User: What is the target, and where does the binder sit on it?

Reply: The target is UPF0342 protein BY453_101172 from Halanaerobium. The site spans a methionine-rich helical stretch, another helical stretch mixing polar and aromatic side chains, and an adjoining loop.

User: Here is the target sequence: MSVQDTARRLQRKLKNSDEYQNYLELRKKVMAKEGSKKMLRDYQNLMMEMQTKRMSGEELSEEDKEKLQNLQNFIEINNNVKKYLEAEYSLSKMINDIQKIIFSDIEVGIPEQELQDDTVQDDTEESN

And here is the starting design, a 66-residue minibinder: DEAAYYFQFLFRQLFKKLKTPEQKRKARIIHINFFREIAKAKSEEEAERIYRKEARKLLKVAKEKQ

How do they fit together?

Reply: All structures and binding effects here are computed estimates that experiments would have to confirm. On binder helix 1, Y6, F9 and L10 lie against the target patch around M47 and M48, while Y5 and R12 engage target E88. On helix 2, I32 and F35 meet target F103. Helix 3 covers target R54 and M55. Each round is compared with the parent sequence, the best design so far.

User: What consequence does R25->K have for binding to the target?

Reply: Essentially none is predicted. R25, on binder helix 2, only grazes target E125, and lysine keeps the positive charge without finding a steady partner. The parent sequence stays.

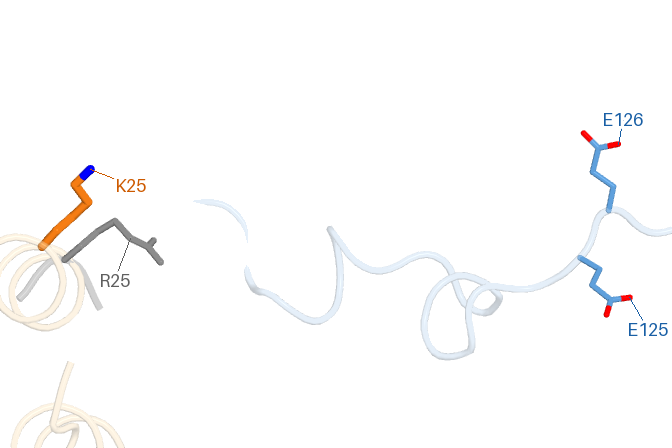
R25->K near target E125 and E126, with the old side chain gray, the new one orange and target residues blue. Throughout, dashed lines are the polar contacts of just the one model drawn; the text follows the consensus of the predictions, so the two can differ.

User: With L10->R, I29->Y and I38->L, is binding tightened or loosened?

Reply: Greatly loosened, by the look of the prediction, so all are dropped. In the parent sequence, binder L10 rests on target M48, I29 brushes target V108 and I38 meets target K100. The variant cannot be placed reliably, leaving its contacts unknown. A charge beside nonpolar M48 could be costly, but that replacement is not isolated.

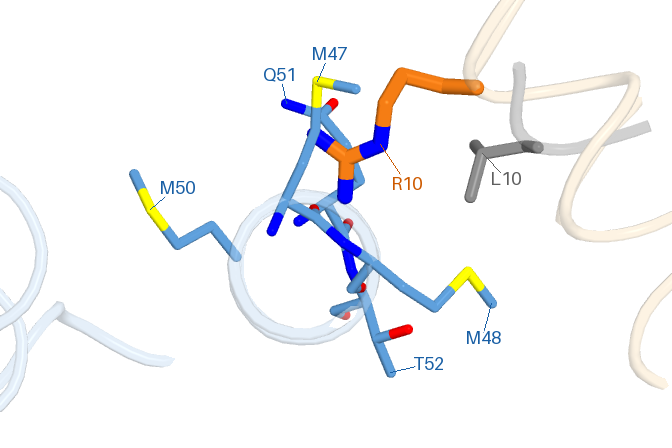
L10->R, overlaid on the parent sequence's pose, with target M47, M48 and Q51.

User: Is binding worse or better with Q13->W?

Reply: Neither, as modelled, and Q13 stays. Both side chains lean from helix 1 onto target M48, while binder H31 loses its hydrogen bond to target Q99 in the variant. The larger nonpolar surface brings no evident net gain.

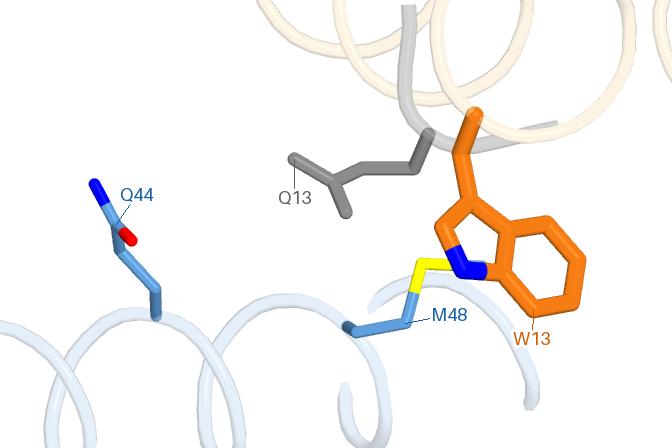
Q13->W with target Q44 and M48.

User: What does E48->Q do to binding?

Reply: Predicted binding is about unchanged, so it is not adopted. On helix 3, the salt bridge to target R54 becomes a hydrogen bond. Binder Y51 also leaves R54, and binder Q8 gains a hydrogen bond to target Q99. A neutral polar partner seems adequate for this arginine.

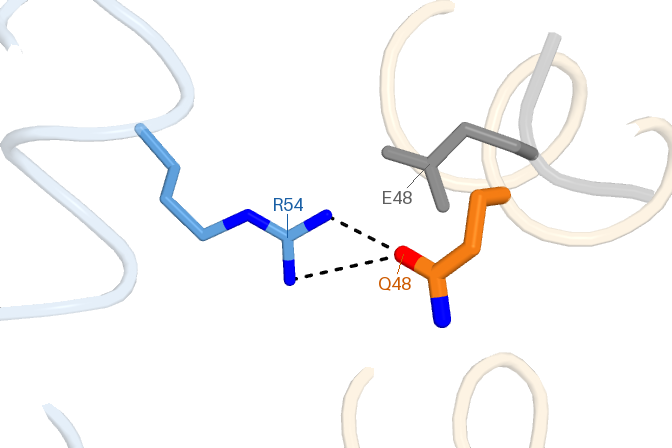
E48->Q with target R54.

User: Do Q8->N, L10->M and E54->R tighten or loosen binding?

Reply: They are predicted to loosen it sharply and are discarded. Binder M10 reaches target Q51 and M55 as well as M48, N8 only skims target N96, and binder position 54 has no lasting contact either way. The binder shifts, losing packing from its A4, Y5 and R36 to target N96, S92 and D105, respectively. Which replacement causes this is unclear.

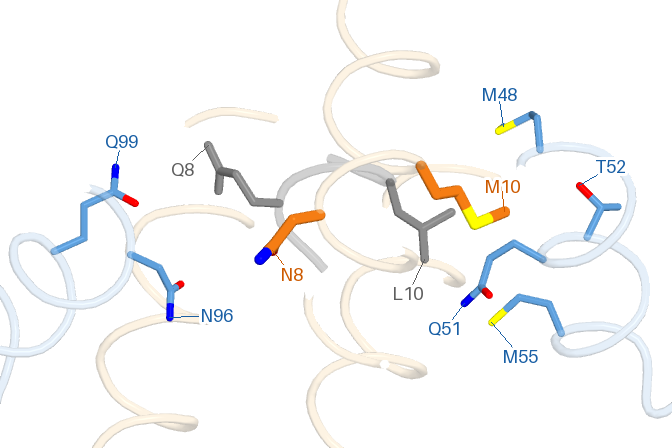
L10->M and Q8->N with target M48, Q51, M55 and N96.

User: Is binding worse or better with E2->M and R52->L?

Reply: Better, in the prediction, and this becomes the parent sequence. On helix 1, M2 settles against target Y89, which glutamate hardly reaches. On helix 3, L52 trades arginine's hydrogen bond to the target R54 backbone for packing against R54 and M55. Nonpolar side chains plausibly suit an aromatic ring and a methionine, though neither replacement can be credited alone.

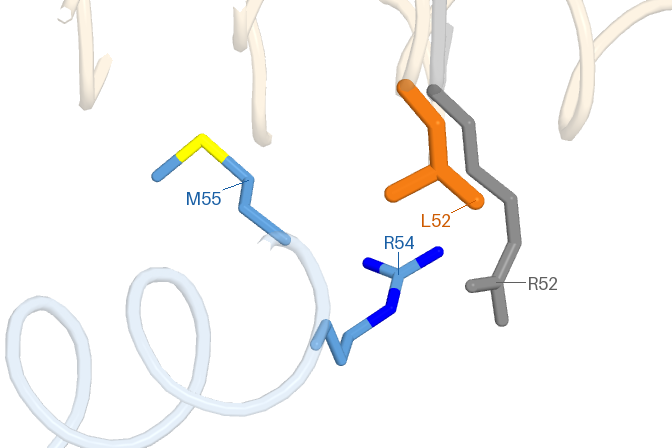
R52->L with target R54 and M55.

User: What consequence do N33->Y, F35->Y and A55->L have?

Reply: Computed binding becomes much weaker, so none is kept. Binder Y33 reaches target P111, Y35 adds hydrogen bonds to target N96 and Q99, and L55 stays against target M55. However, binder L10, L14 and I29 lose their packing with target M55, M48 and V108, respectively. The added bulk may disturb the wider fit.

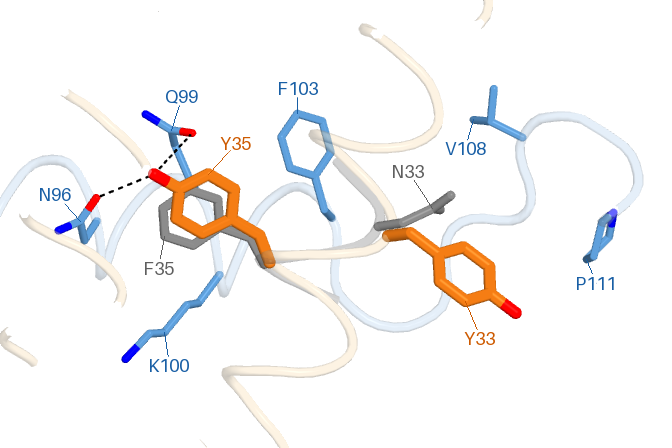
F35->Y and N33->Y with target N96, Q99, F103 and P111.

User: With H31->N, is binding tightened or loosened?

Reply: Tightened, going by the prediction, and N31 joins the parent sequence. This helix 2 position hydrogen-bonds to target Q99 before and after. Nearby, binder K40 gains a salt bridge to target D105, while binder R36 comes off target F103. The smaller amide perhaps preserves the polar pairing while letting the helix settle differently.

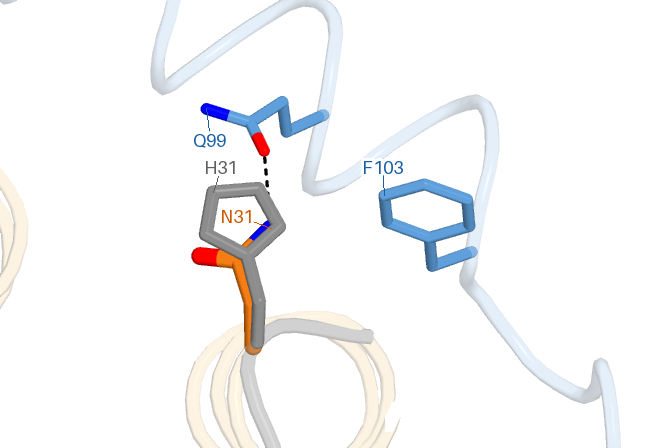
H31->N with target Q99 and F103.

User: Is binding worse or better with A4->M and L52->W?

Reply: Far worse, as computed, so the parent sequence stands. Binder M4 reaches target K100 but lacks alanine's backbone hydrogen bond to target N96. Binder W52 touches target R54 and M55, yet its neighbours Y51 and R56 lose their respective links to them, and the K40 salt bridge goes. Either larger side chain might be crowding the interface.

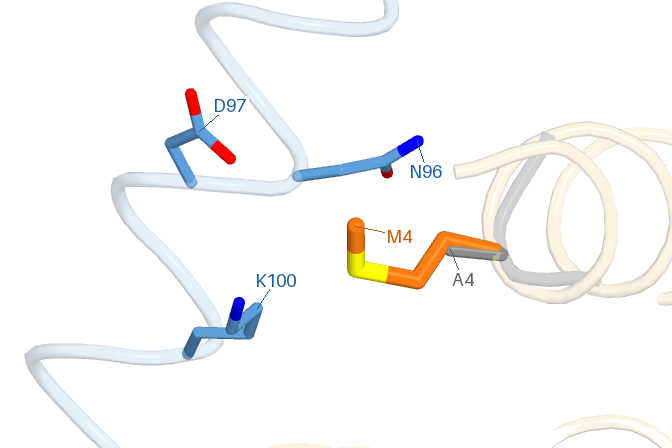
A4->M with target N96, D97 and K100.

User: What effect does L10->M have by itself?

Reply: Practically none on predicted binding, so L10 stays. Methionine keeps leucine's contacts with target M48 and M55 and adds Q51. Binder Q8 gains packing against target S92, while K40 loses its salt bridge. This suggests M10 alone does not explain the earlier setback with Q8->N and E54->R, although the parent sequence differs.

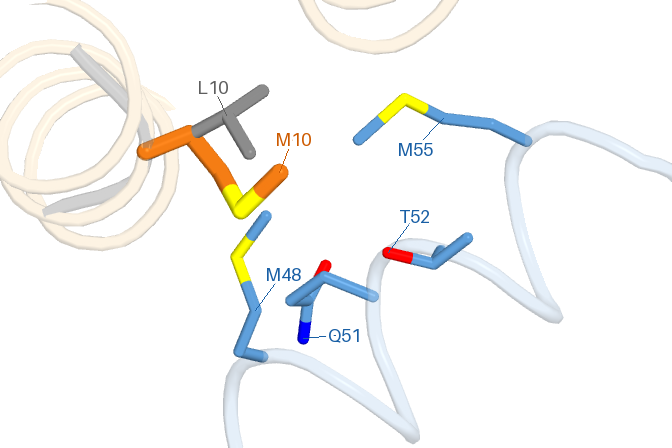
L10->M with target M48, Q51 and M55.

User: With E44->P and K63->R, does binding tighten or loosen?

Reply: Seemingly neither, in the model, and they are left out. Both sit on binder helix 3 with little to engage: position 44 has no stable target contact in either form, and R63 merely brushes target T52.

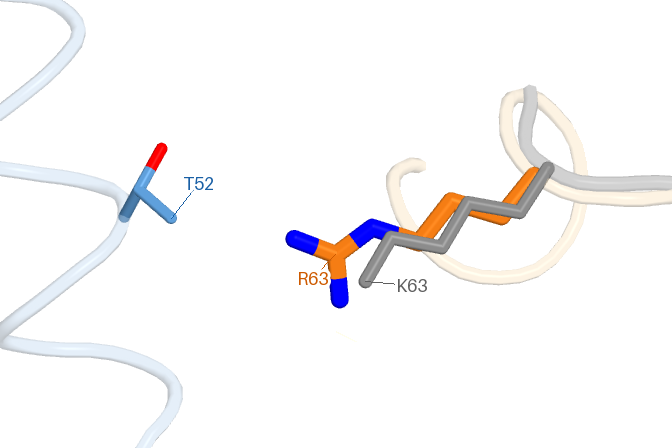
K63->R with target T52.

User: Is binding worse or better with A55->L alone?

Reply: It is predicted to be worse, so alanine remains. Leucine still meets target M55, but binder L10 moves from that methionine to target Q51, and binder R56 loses its hydrogen bond to the M55 backbone. The K40 salt bridge also goes. Alanine probably leaves room for the methionine to nestle among these neighbours.

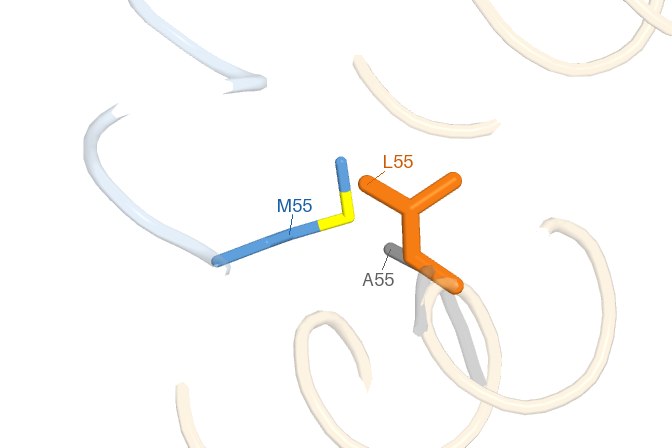
A55->L with target M55.

User: How does E45->A affect binding?

Reply: Modelled binding is much the same, and E45 is retained. Neither side chain at this helix 3 position holds on to the target, so there is apparently little to lose or gain.

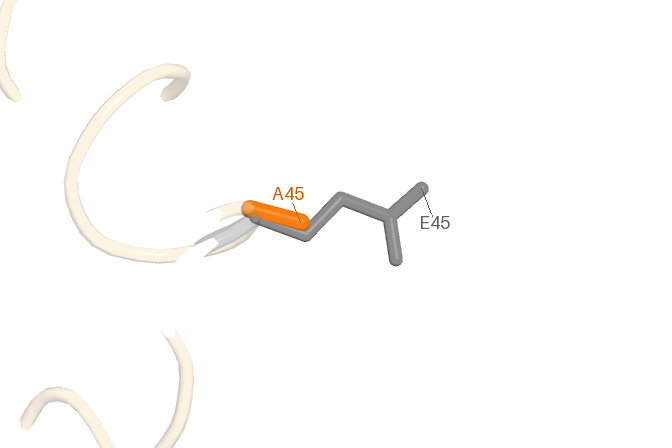
E45->A, with no target residue near enough to draw.

User: With F9->W and L10->Y, is binding tightened or loosened?

Reply: Loosened, the prediction suggests, and both are set aside. Binder W9 keeps phenylalanine's contacts with target Q44, M47 and M48. Y10 keeps target M48 and M55, adds Q51 and hydrogen-bonds to T52. These contacts do not explain the decline.

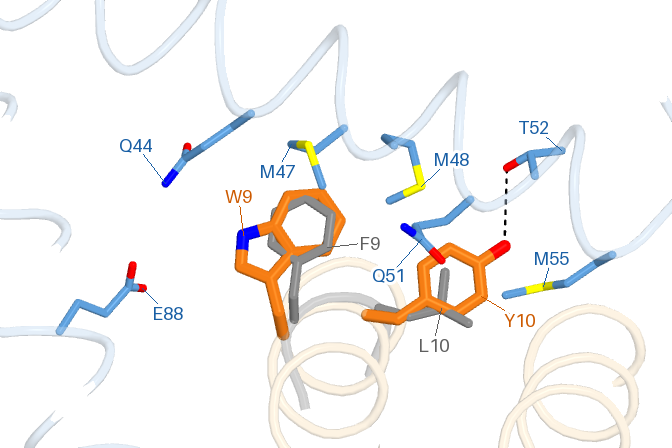
F9->W and L10->Y with target Q44, M47, M48, T52 and M55.

User: Is binding worse or better with Q8->S, L10->M and E48->D?

Reply: Better, as predicted, and all enter the parent sequence. Binder S8 gives up glutamine's hydrogen bonds to target S92 and N96, M10 adds target Q51, and the shorter D48 keeps the salt bridge to target R54. Binder Y51 shifts its packing from target R54 to Q51, and K40 loses its salt bridge. Since M10 alone changes little, the gain presumably involves the shorter side chains or the combination.

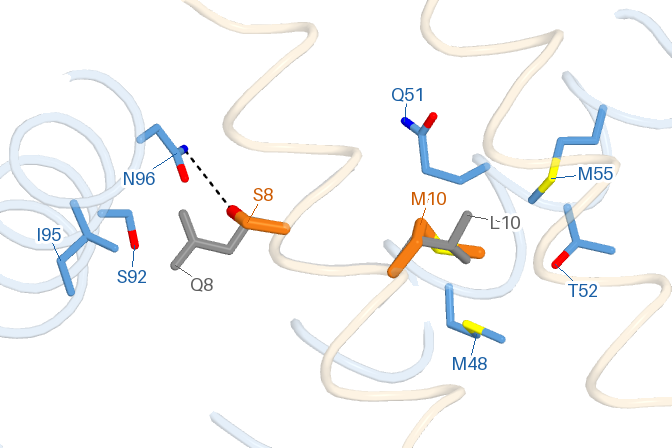
L10->M and Q8->S with target M48, Q51, M55, S92 and N96.

User: What consequence do A39->Q, D48->W and L52->W have?

Reply: Binding is expected to become far weaker, so none carries forward. Binder Q39 still meets target K100, and W52 still meets target R54 and M55. But W48 forfeits the salt bridge without finding another contact, and binder R56 loses its hydrogen bond to the target M55 backbone. That bond disappears in both variants containing W52, hinting at crowding without proving it.

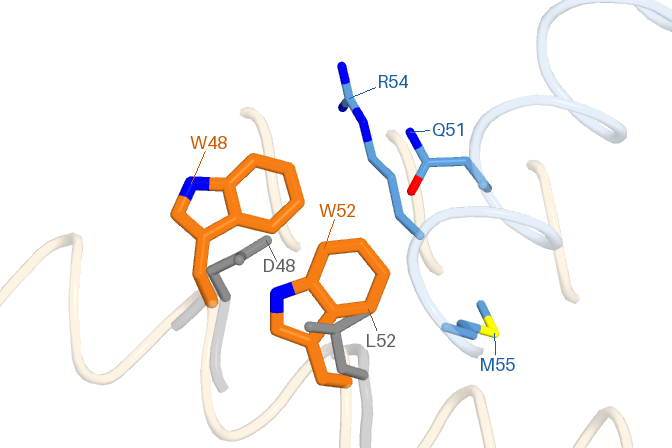
L52->W and D48->W with target Q51, R54 and M55.

User: Do A4->I and K26->R tighten or loosen binding?

Reply: They loosen it in the model, and the parent sequence holds. Binder I4 adds contact with target K100 but, like M4, loses the backbone hydrogen bond to N96. On helix 2, R26 lacks lysine's salt bridge to target E112. Binder M2 and A39 also lift off target Y89 and K100. Either replacement could be responsible.

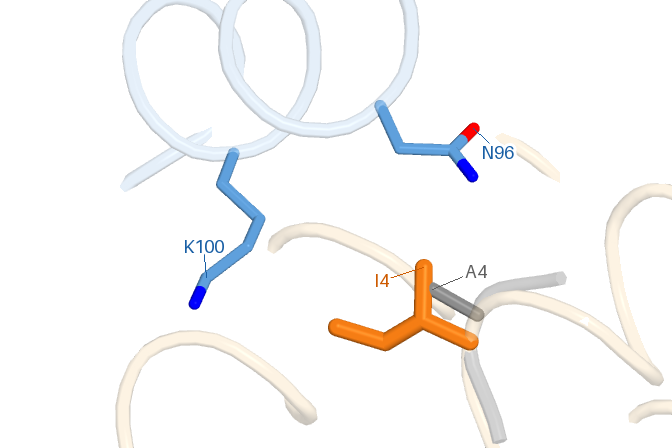
A4->I with target N96 and K100.

User: Is binding worse or better with E22->H?

Reply: Neither; computed binding is about level, and E22 stays. This helix 2 position makes no persistent target contact as glutamate or histidine.

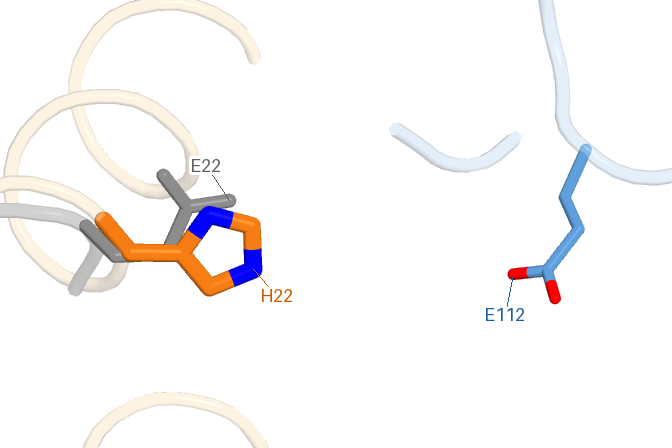
E22->H with target E112.

User: Which design comes out best overall?

Reply: The one carrying E2->M, Q8->S, L10->M, H31->N, E48->D and R52->L. It is predicted to bind far better than the start, with a confidently modelled interface. Its sequence is: DMAAYYFSFMFRQLFKKLKTPEQKRKARIININFFREIAKAKSEEEADRIYLKEARKLLKVAKEKQ

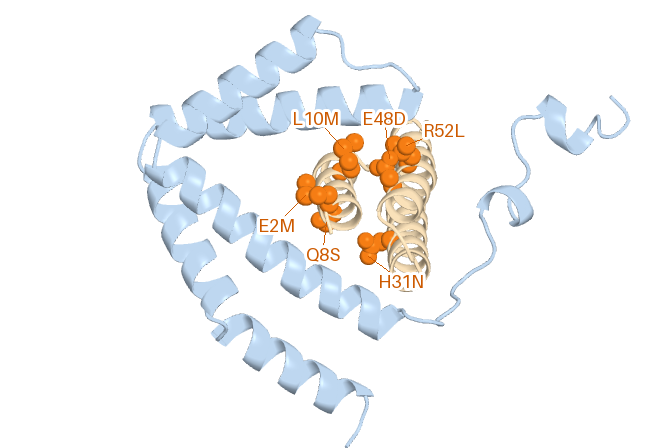
The whole final complex, with the target pale blue, the binder pale orange and side chains that differ from the start as orange spheres.

User: So what does this target want from a binder?

Reply: The predictions favor moderately sized nonpolar side chains around the target's methionines: binder F9, M10 and L14 at M48, and L52 and L59 at M55, with a small A55 leaving room. They also favor M2 against target Y89, although its gain is shared with L52. Binder I32 and F35 cover target F103, and Y5 and R12 pair with target E88, but none of these is tested alone.

Among polar positions, the clearest preference is a compact amide, N31, facing target Q99. Position 48 appears to want an acidic or polar partner for target R54, with D48 favored in combination with S8 and M10.

The predictions argue against extra bulk at binder position 55 and, less certainly because replacements come together, against enlarging A4, putting tryptophan at 9, 48 or 52, or putting arginine or tyrosine at 10. The replacements at outlying positions 22, 25, 44, 45 and 63 matter little. Overall, they favor side chains that fit alongside their neighbours, since added contacts alone often leave predicted binding unchanged or weaker.